The target is a DUF2282 domain-containing protein from Gammaproteobacteria, with the sequence: MKKILLSIIILLPFYASAEFDSKDGIAINGKIYKSKSSSKFSSPEKCEDYAESKNSSTASTVKGYTYIAKHKKCTLYSNIRSTKKDADAVSGLIT

The starting design is a 65-residue minibinder with three helices: GPPPAYLPIKEILKIVDQAVAILEKQGEAGVPEVERIVADLSPEDRGRVARKTARRLREILAKRQ

Predicted starting complex, target first:
């Protein structure tokens, strides 16, 4: 337990380079790029992985994602106009 | 040019699996090995690996409580 906590702390300097910042209880108002409900979306992390699969070193097509667990729904956004409170949602925003 | 800043997600997750296995078993002592595994990655891909590794380690800790 203590050894795993120390390992997490050592990883902190790399976070500034990560593409998405994840926020609970937030949904996105923006332009939908893709939206999909699938059993493969069992967690917000699976939705983020899907978002990352659409981006490349030359293009950040996806600017955000919203995951709704009760529908296993992952929505990818190409443009973010605003955010709103939504207790059912977890969103990732491009950093 | 090469796509060094954005490896395919499957490659990223493969590296995350390795990092989690090392750190879960060895803790801090495994950090030099993880650093060697990520040494050739772009800063962005190192960040992708680190974020995902930390999330999985937090989940492991939560389940042990």
């Amino acid at each position: 337990m203590k050894k795993i906590l120390l390992s997490i702390i050592i990883l902190l300097p790399f976070y500034a380079s990560a593409e998405f910042d994840s926020k609970d209880g937030i949904a996105i108002n923006g332009k939908i790029y893709k939206s999909k409900s699938s059993s493969k979306f069992s967690s917000p992390e699976k939705c983020e992985d899907y978002a990352e699969s659409k981006n490349s070193s030359t293009a950040s097509t996806v600017k955000g994602y919203t995951y709704i667990a009760k529908h296993k729904k992952c929505t990818l956004y190409s443009n973010i106009r605003s955010t709103k409170k939504d207790a059912d949602a977890v969103s990732g925003l491009i950093t | 040019g090469p796509p060094p800043a954005y490896l395919p997600i499957k490659e990223i997750l493969k590296i995350v699996d390795q990092a989690v296995a090392i750190l879960e078993k060895q803790g801090e002592a495994g950090v030099p090995e993880v650093e060697r595994i990520v040494a050739d990655l772009s800063p962005e891909d190192r960040g992708r690996v680190a974020r995902k590794t930390a999330r999985r380690l937090r989940e492991i800790l939560a389940k042990r409580q």

The site has a hydrophobic part and an acidic part. The target's N-terminal helix presents Ile4, Leu5, Ile8, Ile10, Leu11, Phe14 and Tyr15, which the binder covers largely with small and aliphatic side chains. Another target helix carries Glu45, Glu48, Asp49 and Glu52, and nearby loops contribute Glu19, Asn55, Ser56 and Ser57. The binder's third helix reaches both parts, while its first helix and the loop before it also meet the acidic side.

All structures here are computed models, and the binding outcomes are predictions drawn from them rather than measurements. Each step makes one substitution in the template, meaning the best binder design so far, and is judged against it.

How does the Ile9Val variant stack up against the template on predicted binding?

It falls behind. Ile9, in the binder's first helix, rests against target Asp49, Glu52 and Ser53. Valine keeps the branched shape but is a carbon shorter. The variant cannot be placed reliably on the target, so it is unclear whether any particular contact is lost. Ile9 stays.

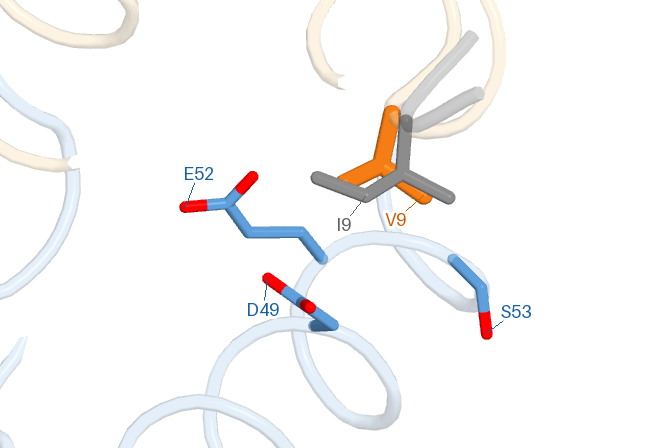
Ile9Val beside target Asp49, Glu52 and Ser53, with the old side chain in gray, the new one in orange and target residues in blue. Dashes in these pictures mark polar contacts in a single prediction; a bond that most other predictions lack is treated as absent in the text.

Does Arg46Ile improve predicted recognition of the target?

No, recognition is predicted to worsen, and Arg46 stays. This third-helix arginine only grazes target Phe14. A hydrophobic replacement might seem suited to an aromatic neighbor, but the isoleucine variant has no dependable modeled arrangement. So light an original contact does not explain the loss.

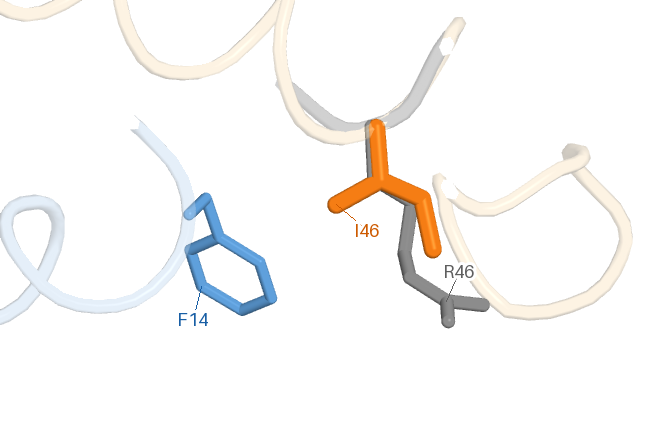
Arg46Ile near target Phe14, with the variant laid onto the earlier design's pose.

Does Glu44Gln reduce the binder's predicted affinity?

No, it raises it. Glu44, in the third helix, holds a negative charge close to target Glu19. Glutamine has nearly the same shape without the charge, and it settles against Glu19, so relief of repulsion is the likely benefit. Elsewhere, binder Glu28 gains contact with target Leu6. Glu44Gln enters the template.

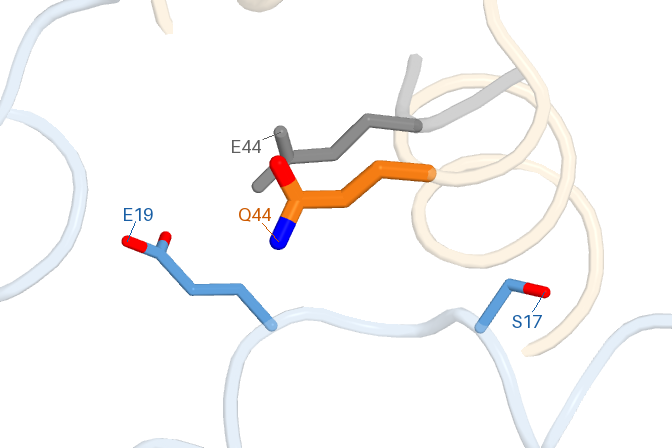
Glu44Gln with target Ser17 and Glu19.

What does Arg51Leu do to affinity for the target?

It lowers predicted affinity sharply. Arg51, in the third helix, lies against target Ala18 and forms a salt bridge with target Glu48. Leucine's side chain offers neither charge nor hydrogen bonds, which suggests that this position needs a polar group, although the variant's own contacts are too uncertain to read. The template is unchanged.

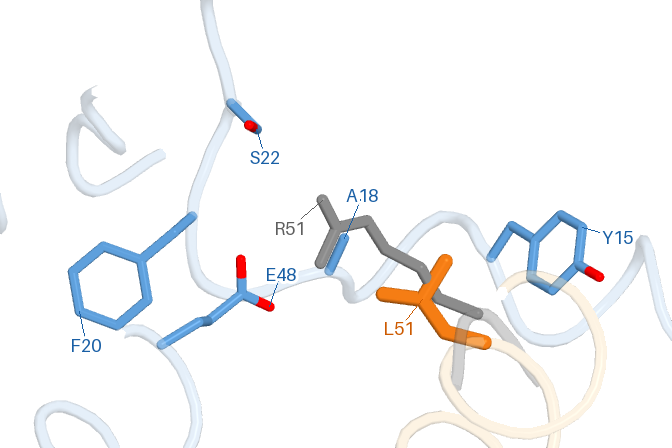
Arg51Leu among target Tyr15, Ala18, Phe20, Ser22 and Glu48.

Does Arg46Asp hurt binding?

Yes, predicted binding suffers badly, and the substitution is dropped. The arginine's light touch on target Phe14 again explains little, and the variant has no reliable placement. Both isoleucine and aspartate remove a positive charge, and aspartate adds a negative one, so longer-range attraction to the acidic site may be involved.

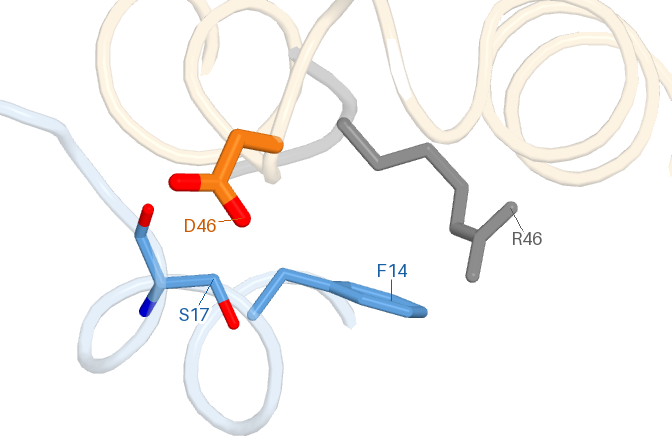
Arg46Asp overlaid on the earlier design's pose, near target Phe14 and Ser17.

Where does the Ile9Phe variant stand against the template on predicted binding?

It stands far behind. Isoleucine fits against target Asp49, Glu52 and Ser53, whereas phenylalanine yields no trustworthy model of the complex. A large, rigid ring may be more than the space against this target helix can hold. Ile9 remains.

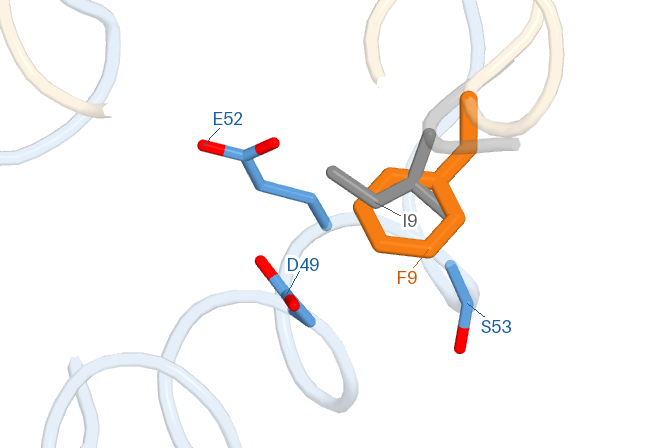
Ile9Phe facing target Asp49, Glu52 and Ser53.

Does Leu13Arg confer better recognition of the target?

No, predicted recognition becomes much worse. Leu13, in the first helix, leans on target Asp49, and arginine turns that contact into a salt bridge. Meanwhile target Glu52 loses its contact with binder Ile9 and gains one with binder Tyr6. The new charge pair apparently fails to repay the disturbed packing or the cost of stripping water from arginine. Leu13 is kept.

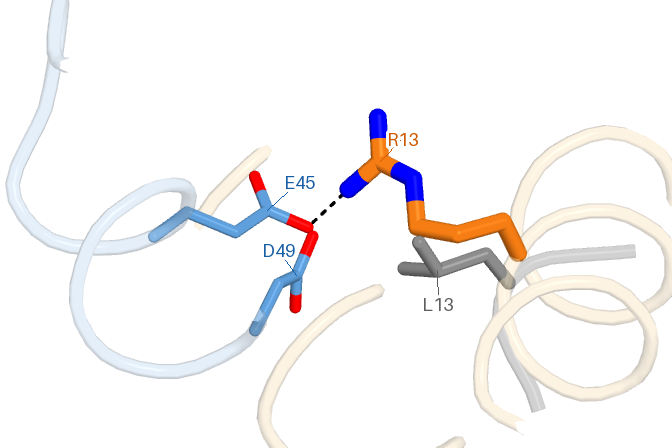
Leu13Arg with target Glu45 and Asp49.

Does Ala54Tyr reduce the binder's affinity?

No, predicted affinity stays about as it is. Ala54, in the third helix, just brushes target Ile8, while tyrosine lies against both Ile8 and Tyr15. However, binder Arg51 loses its salt bridge to target Glu48, and binder Glu28 and Arg58 lose contact with target Leu6 and Ile8, respectively. The gains and losses plausibly cancel, and the template keeps alanine.

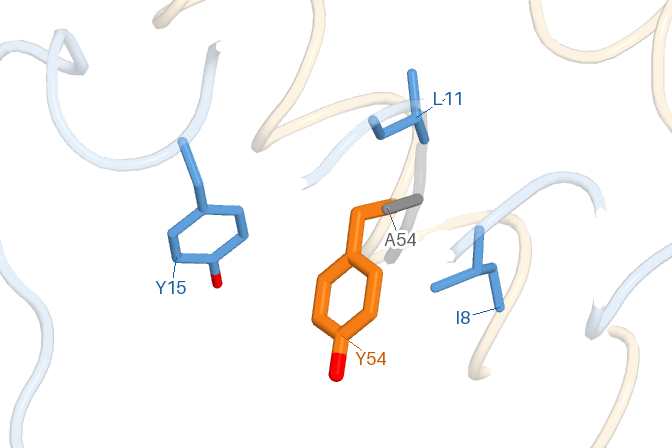
Ala54Tyr beside target Ile8, Leu11 and Tyr15.

What effect does Tyr6Ser have on affinity?

Predicted affinity drops steeply. From the loop before the first helix, Tyr6 hydrogen-bonds to target Glu19 and lies against that residue, Asn55, Ser56 and Ser57. Serine keeps a hydroxyl but probably lacks the reach to span these target loops, and its variant cannot be positioned with confidence. It is not carried forward.

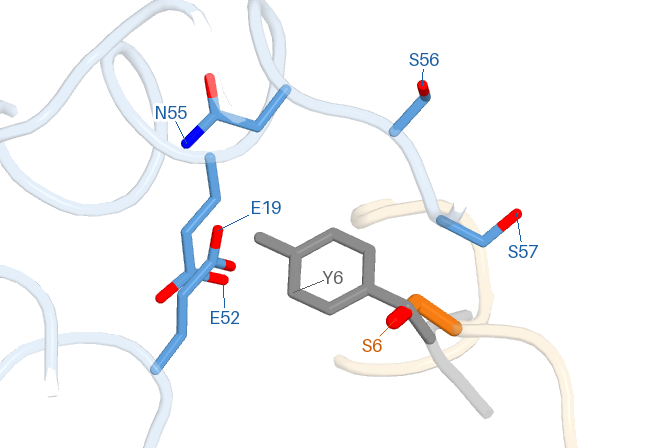
Tyr6Ser with target Glu19, Glu52, Asn55, Ser56 and Ser57.

Does Lys52Tyr harm binding?

Yes, the predicted harm is large. Lys52, in the binder's third helix, forms salt bridges with target Glu48, Asp49 and Glu52. The tyrosine variant gives no convincing bound arrangement. A flexible, positively charged side chain suits this cluster of carboxylates, and a bulky neutral ring presumably cannot stand in for it. Lys52 stays.

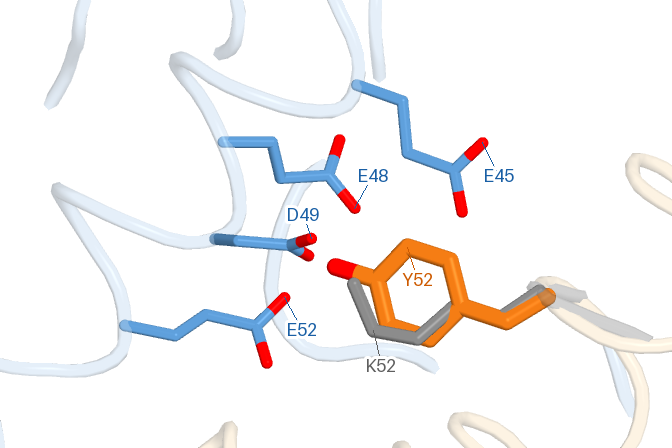
Lys52Tyr laid onto the earlier design's pose, with target Glu45, Glu48, Asp49 and Glu52.

How does the Leu61Tyr variant compare with the template on predicted binding?

They are roughly level. Leu61, late in the third helix, nestles against target Met1, Ile4 and Leu5, while tyrosine only skims Ile4 and Leu5. That looser contact costs so little suggests a tolerant edge of the interface. The template retains leucine.

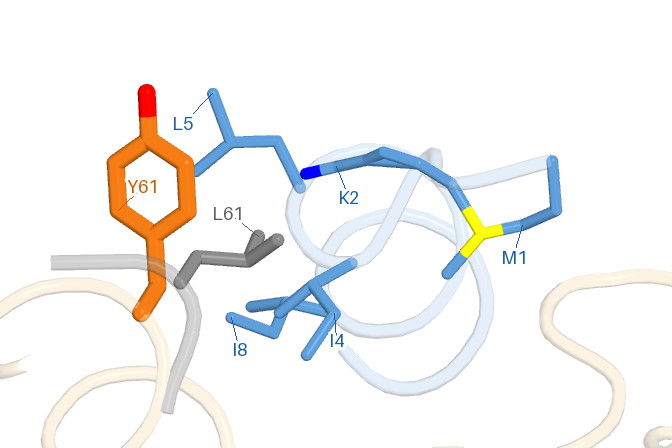
Leu61Tyr near target Met1, Lys2, Ile4, Leu5 and Ile8.

Does Arg51Gln improve recognition of the target?

Yes, predicted recognition improves. Glutamine gives up arginine's salt bridge to target Glu48, but it keeps contact with target Ala18, adds Tyr15 and hydrogen-bonds to the backbone of Phe20. Taken with the leucine result, this suggests that position 51 benefits more from a well-placed hydrogen bond than from charge. Arg51Gln joins Glu44Gln in the template.

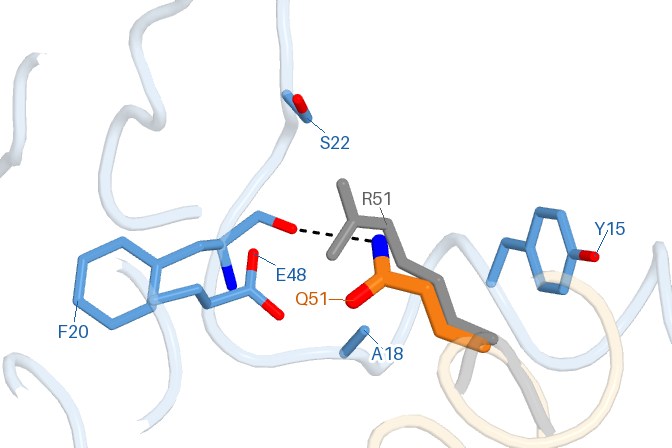
Arg51Gln among target Tyr15, Ala18, Phe20, Ser22 and Glu48.

Does Ile9Phe reduce affinity when made in this updated template?

Yes, predicted affinity again falls greatly. Ile9 still sits against target Asp49, Glu52 and Ser53, and the phenylalanine variant still lacks a credible placement. The change at binder position 51 has apparently done nothing to accommodate the ring, and isoleucine stays.

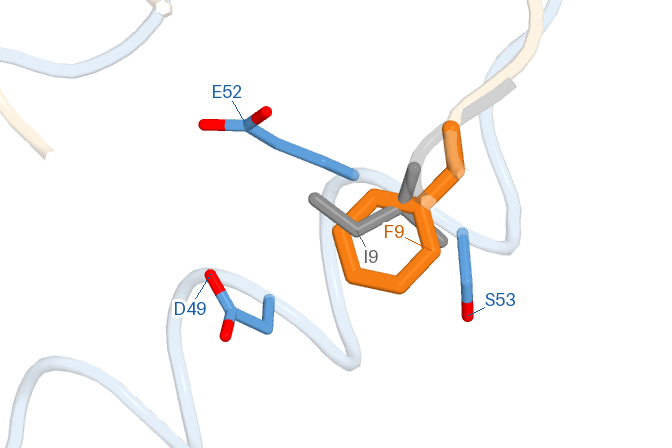
Ile9Phe with target Asp49, Glu52 and Ser53.

What does the reversal Gln44Glu do to affinity?

It lowers predicted affinity by a wide margin. Gln44 now makes only glancing contact with target Ser17, Ala18 and Glu19, but glutamate puts a negative charge back beside Glu19. Binder Arg55 also loses a salt bridge to target Glu45. Glutamine is retained, and its value seems to lie mainly in being uncharged.

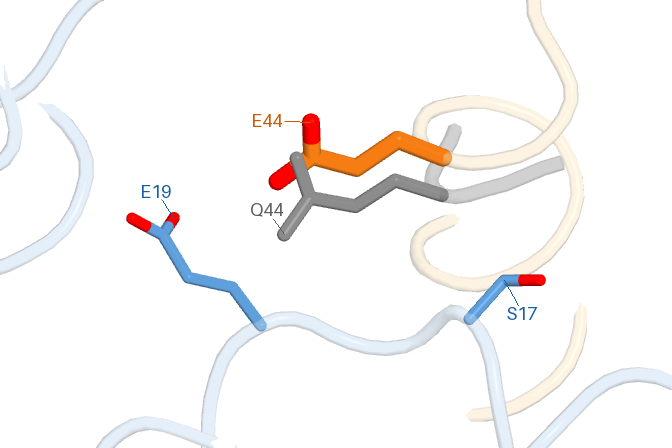
Gln44Glu beside target Ser17 and Glu19.

Does Ile9Val hurt binding now that the template carries Gln44 and Gln51?

No, predicted binding is essentially unchanged. Valine reaches target Asp49, Glu52 and Ser53 just as isoleucine does. Since the same substitution sets the starting design back, the improvements elsewhere may make a shorter side chain easier to tolerate. It brings no gain, so Ile9 remains.

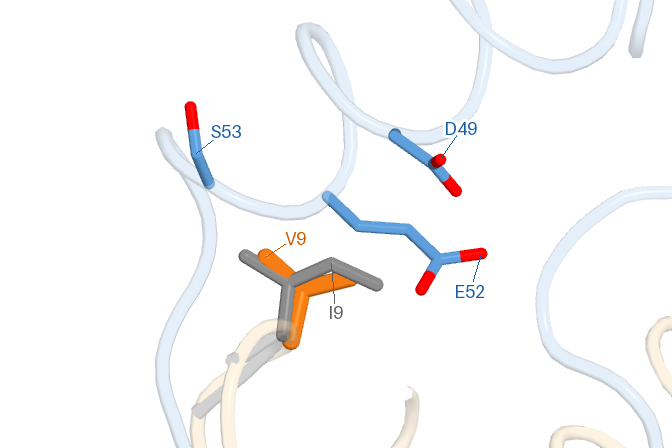
Ile9Val facing target Asp49, Glu52 and Ser53.

How does the Gln44Asp variant measure up to the template on predicted binding?

It trails far behind. Of glutamine's faint contacts with target Ser17, Ala18 and Glu19, the shorter aspartate keeps only Ser17, and the salt bridge from binder Arg55 to target Glu45 disappears again. Both acidic residues fare poorly here, which points to charge even though aspartate makes no close approach to Glu19. Gln44 stays.

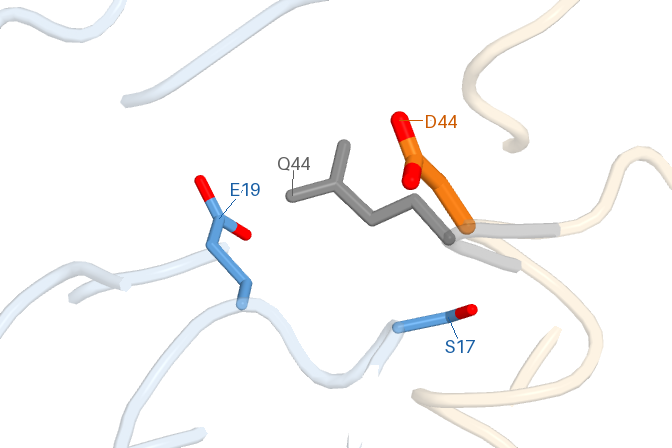
Gln44Asp near target Ser17 and Glu19.

Does Ile9Asn give better recognition of the target?

No, predicted recognition worsens severely, and the template is unchanged. Asparagine brings a polar amide to where isoleucine meets target Asp49, Glu52 and Ser53, and the resulting complex is too uncertain to interpret. Alongside valine and phenylalanine, this implies a need for a compact aliphatic side chain, despite the polar neighbors.

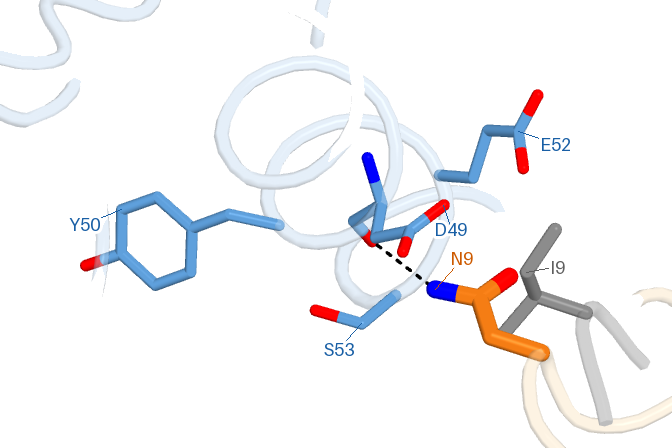
Ile9Asn with target Asp49, Tyr50, Glu52 and Ser53.

Does Leu61Met reduce the binder's affinity?

No, it leaves predicted affinity about the same. In the current template Leu61 rests on target Ile4 and Leu5, and methionine, also hydrophobic and similar in size, does likewise. This agrees with the tolerance seen for tyrosine. Leucine is kept.

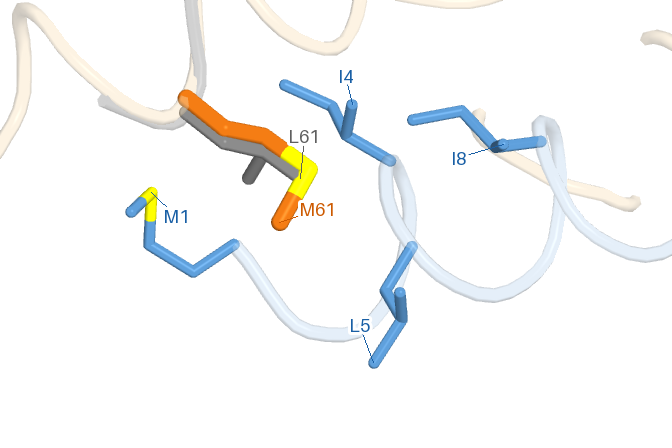
Leu61Met beside target Met1, Ile4, Leu5 and Ile8.

What does Tyr6Arg do to affinity for the target?

It raises predicted affinity. Tyrosine's hydrogen bond to target Glu19 becomes a salt bridge. Arginine loses contact with target Ser56 but stays against Asn55 and Ser57, and it adds hydrogen bonds to the backbones of Glu52 and Asn55. Binder Gln44 and Arg48 also close in on target Glu19, with Arg48 forming a salt bridge. Arginine seems to supply the reach that serine lacks, together with a complementary charge. Tyr6Arg enters the template.

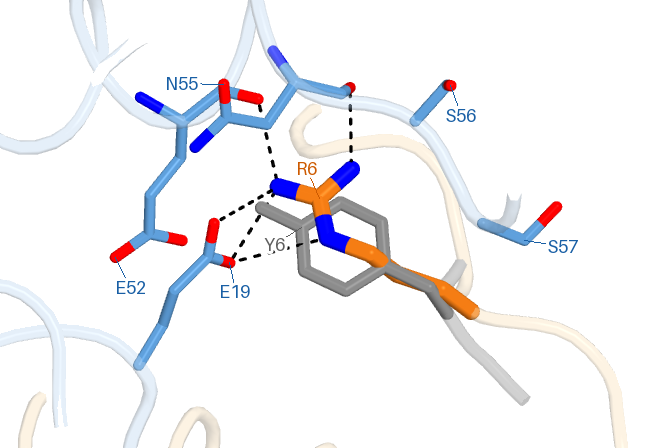
Tyr6Arg with target Glu19, Glu52, Asn55, Ser56 and Ser57.

The best design overall is Tyr6Arg + Glu44Gln + Arg51Gln, which has a confidently modeled interface and is predicted to bind far better than the starting design. Its sequence is: GPPPARLPIKEILKIVDQAVAILEKQGEAGVPEVERIVADLSPQDRGRVAQKTARRLREILAKRQ

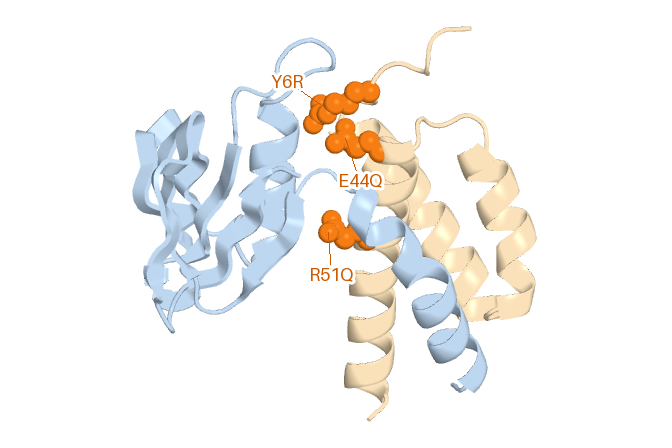
The final complex, with the target in pale blue, the binder in pale orange and the side chains of Tyr6Arg + Glu44Gln + Arg51Gln as orange spheres.

On the acidic side of this target, the predictions favor long, positively charged side chains at particular binder positions: Arg6 reaching target Glu19 and nearby backbone, and Lys52 among target Glu48, Asp49 and Glu52. Binder Arg48 and Arg55 add salt bridges in the model, though neither is varied, and Arg46 is worth keeping despite its scant contact. Neutral glutamine is favored at binder position 44, beside target Glu19, and at 51, where it hydrogen-bonds to the backbone of target Phe20. Binder positions 9 and 13 do best with isoleucine and leucine, even though they face acidic residues.

Along the target's hydrophobic helix, binder Val31, Ala50, Thr53, Ala54, Leu57 and Leu61 provide much of the modeled packing, and the replacements tried at 54 and 61 make little difference. The predictions argue against acidic residues at binder positions 44 and 46, isoleucine at 46, a short side chain at 6, an aromatic or polar one at 9, leucine at 51 and tyrosine at 52. They also disfavor arginine at 13, where a new salt bridge proves a poor trade for the existing packing.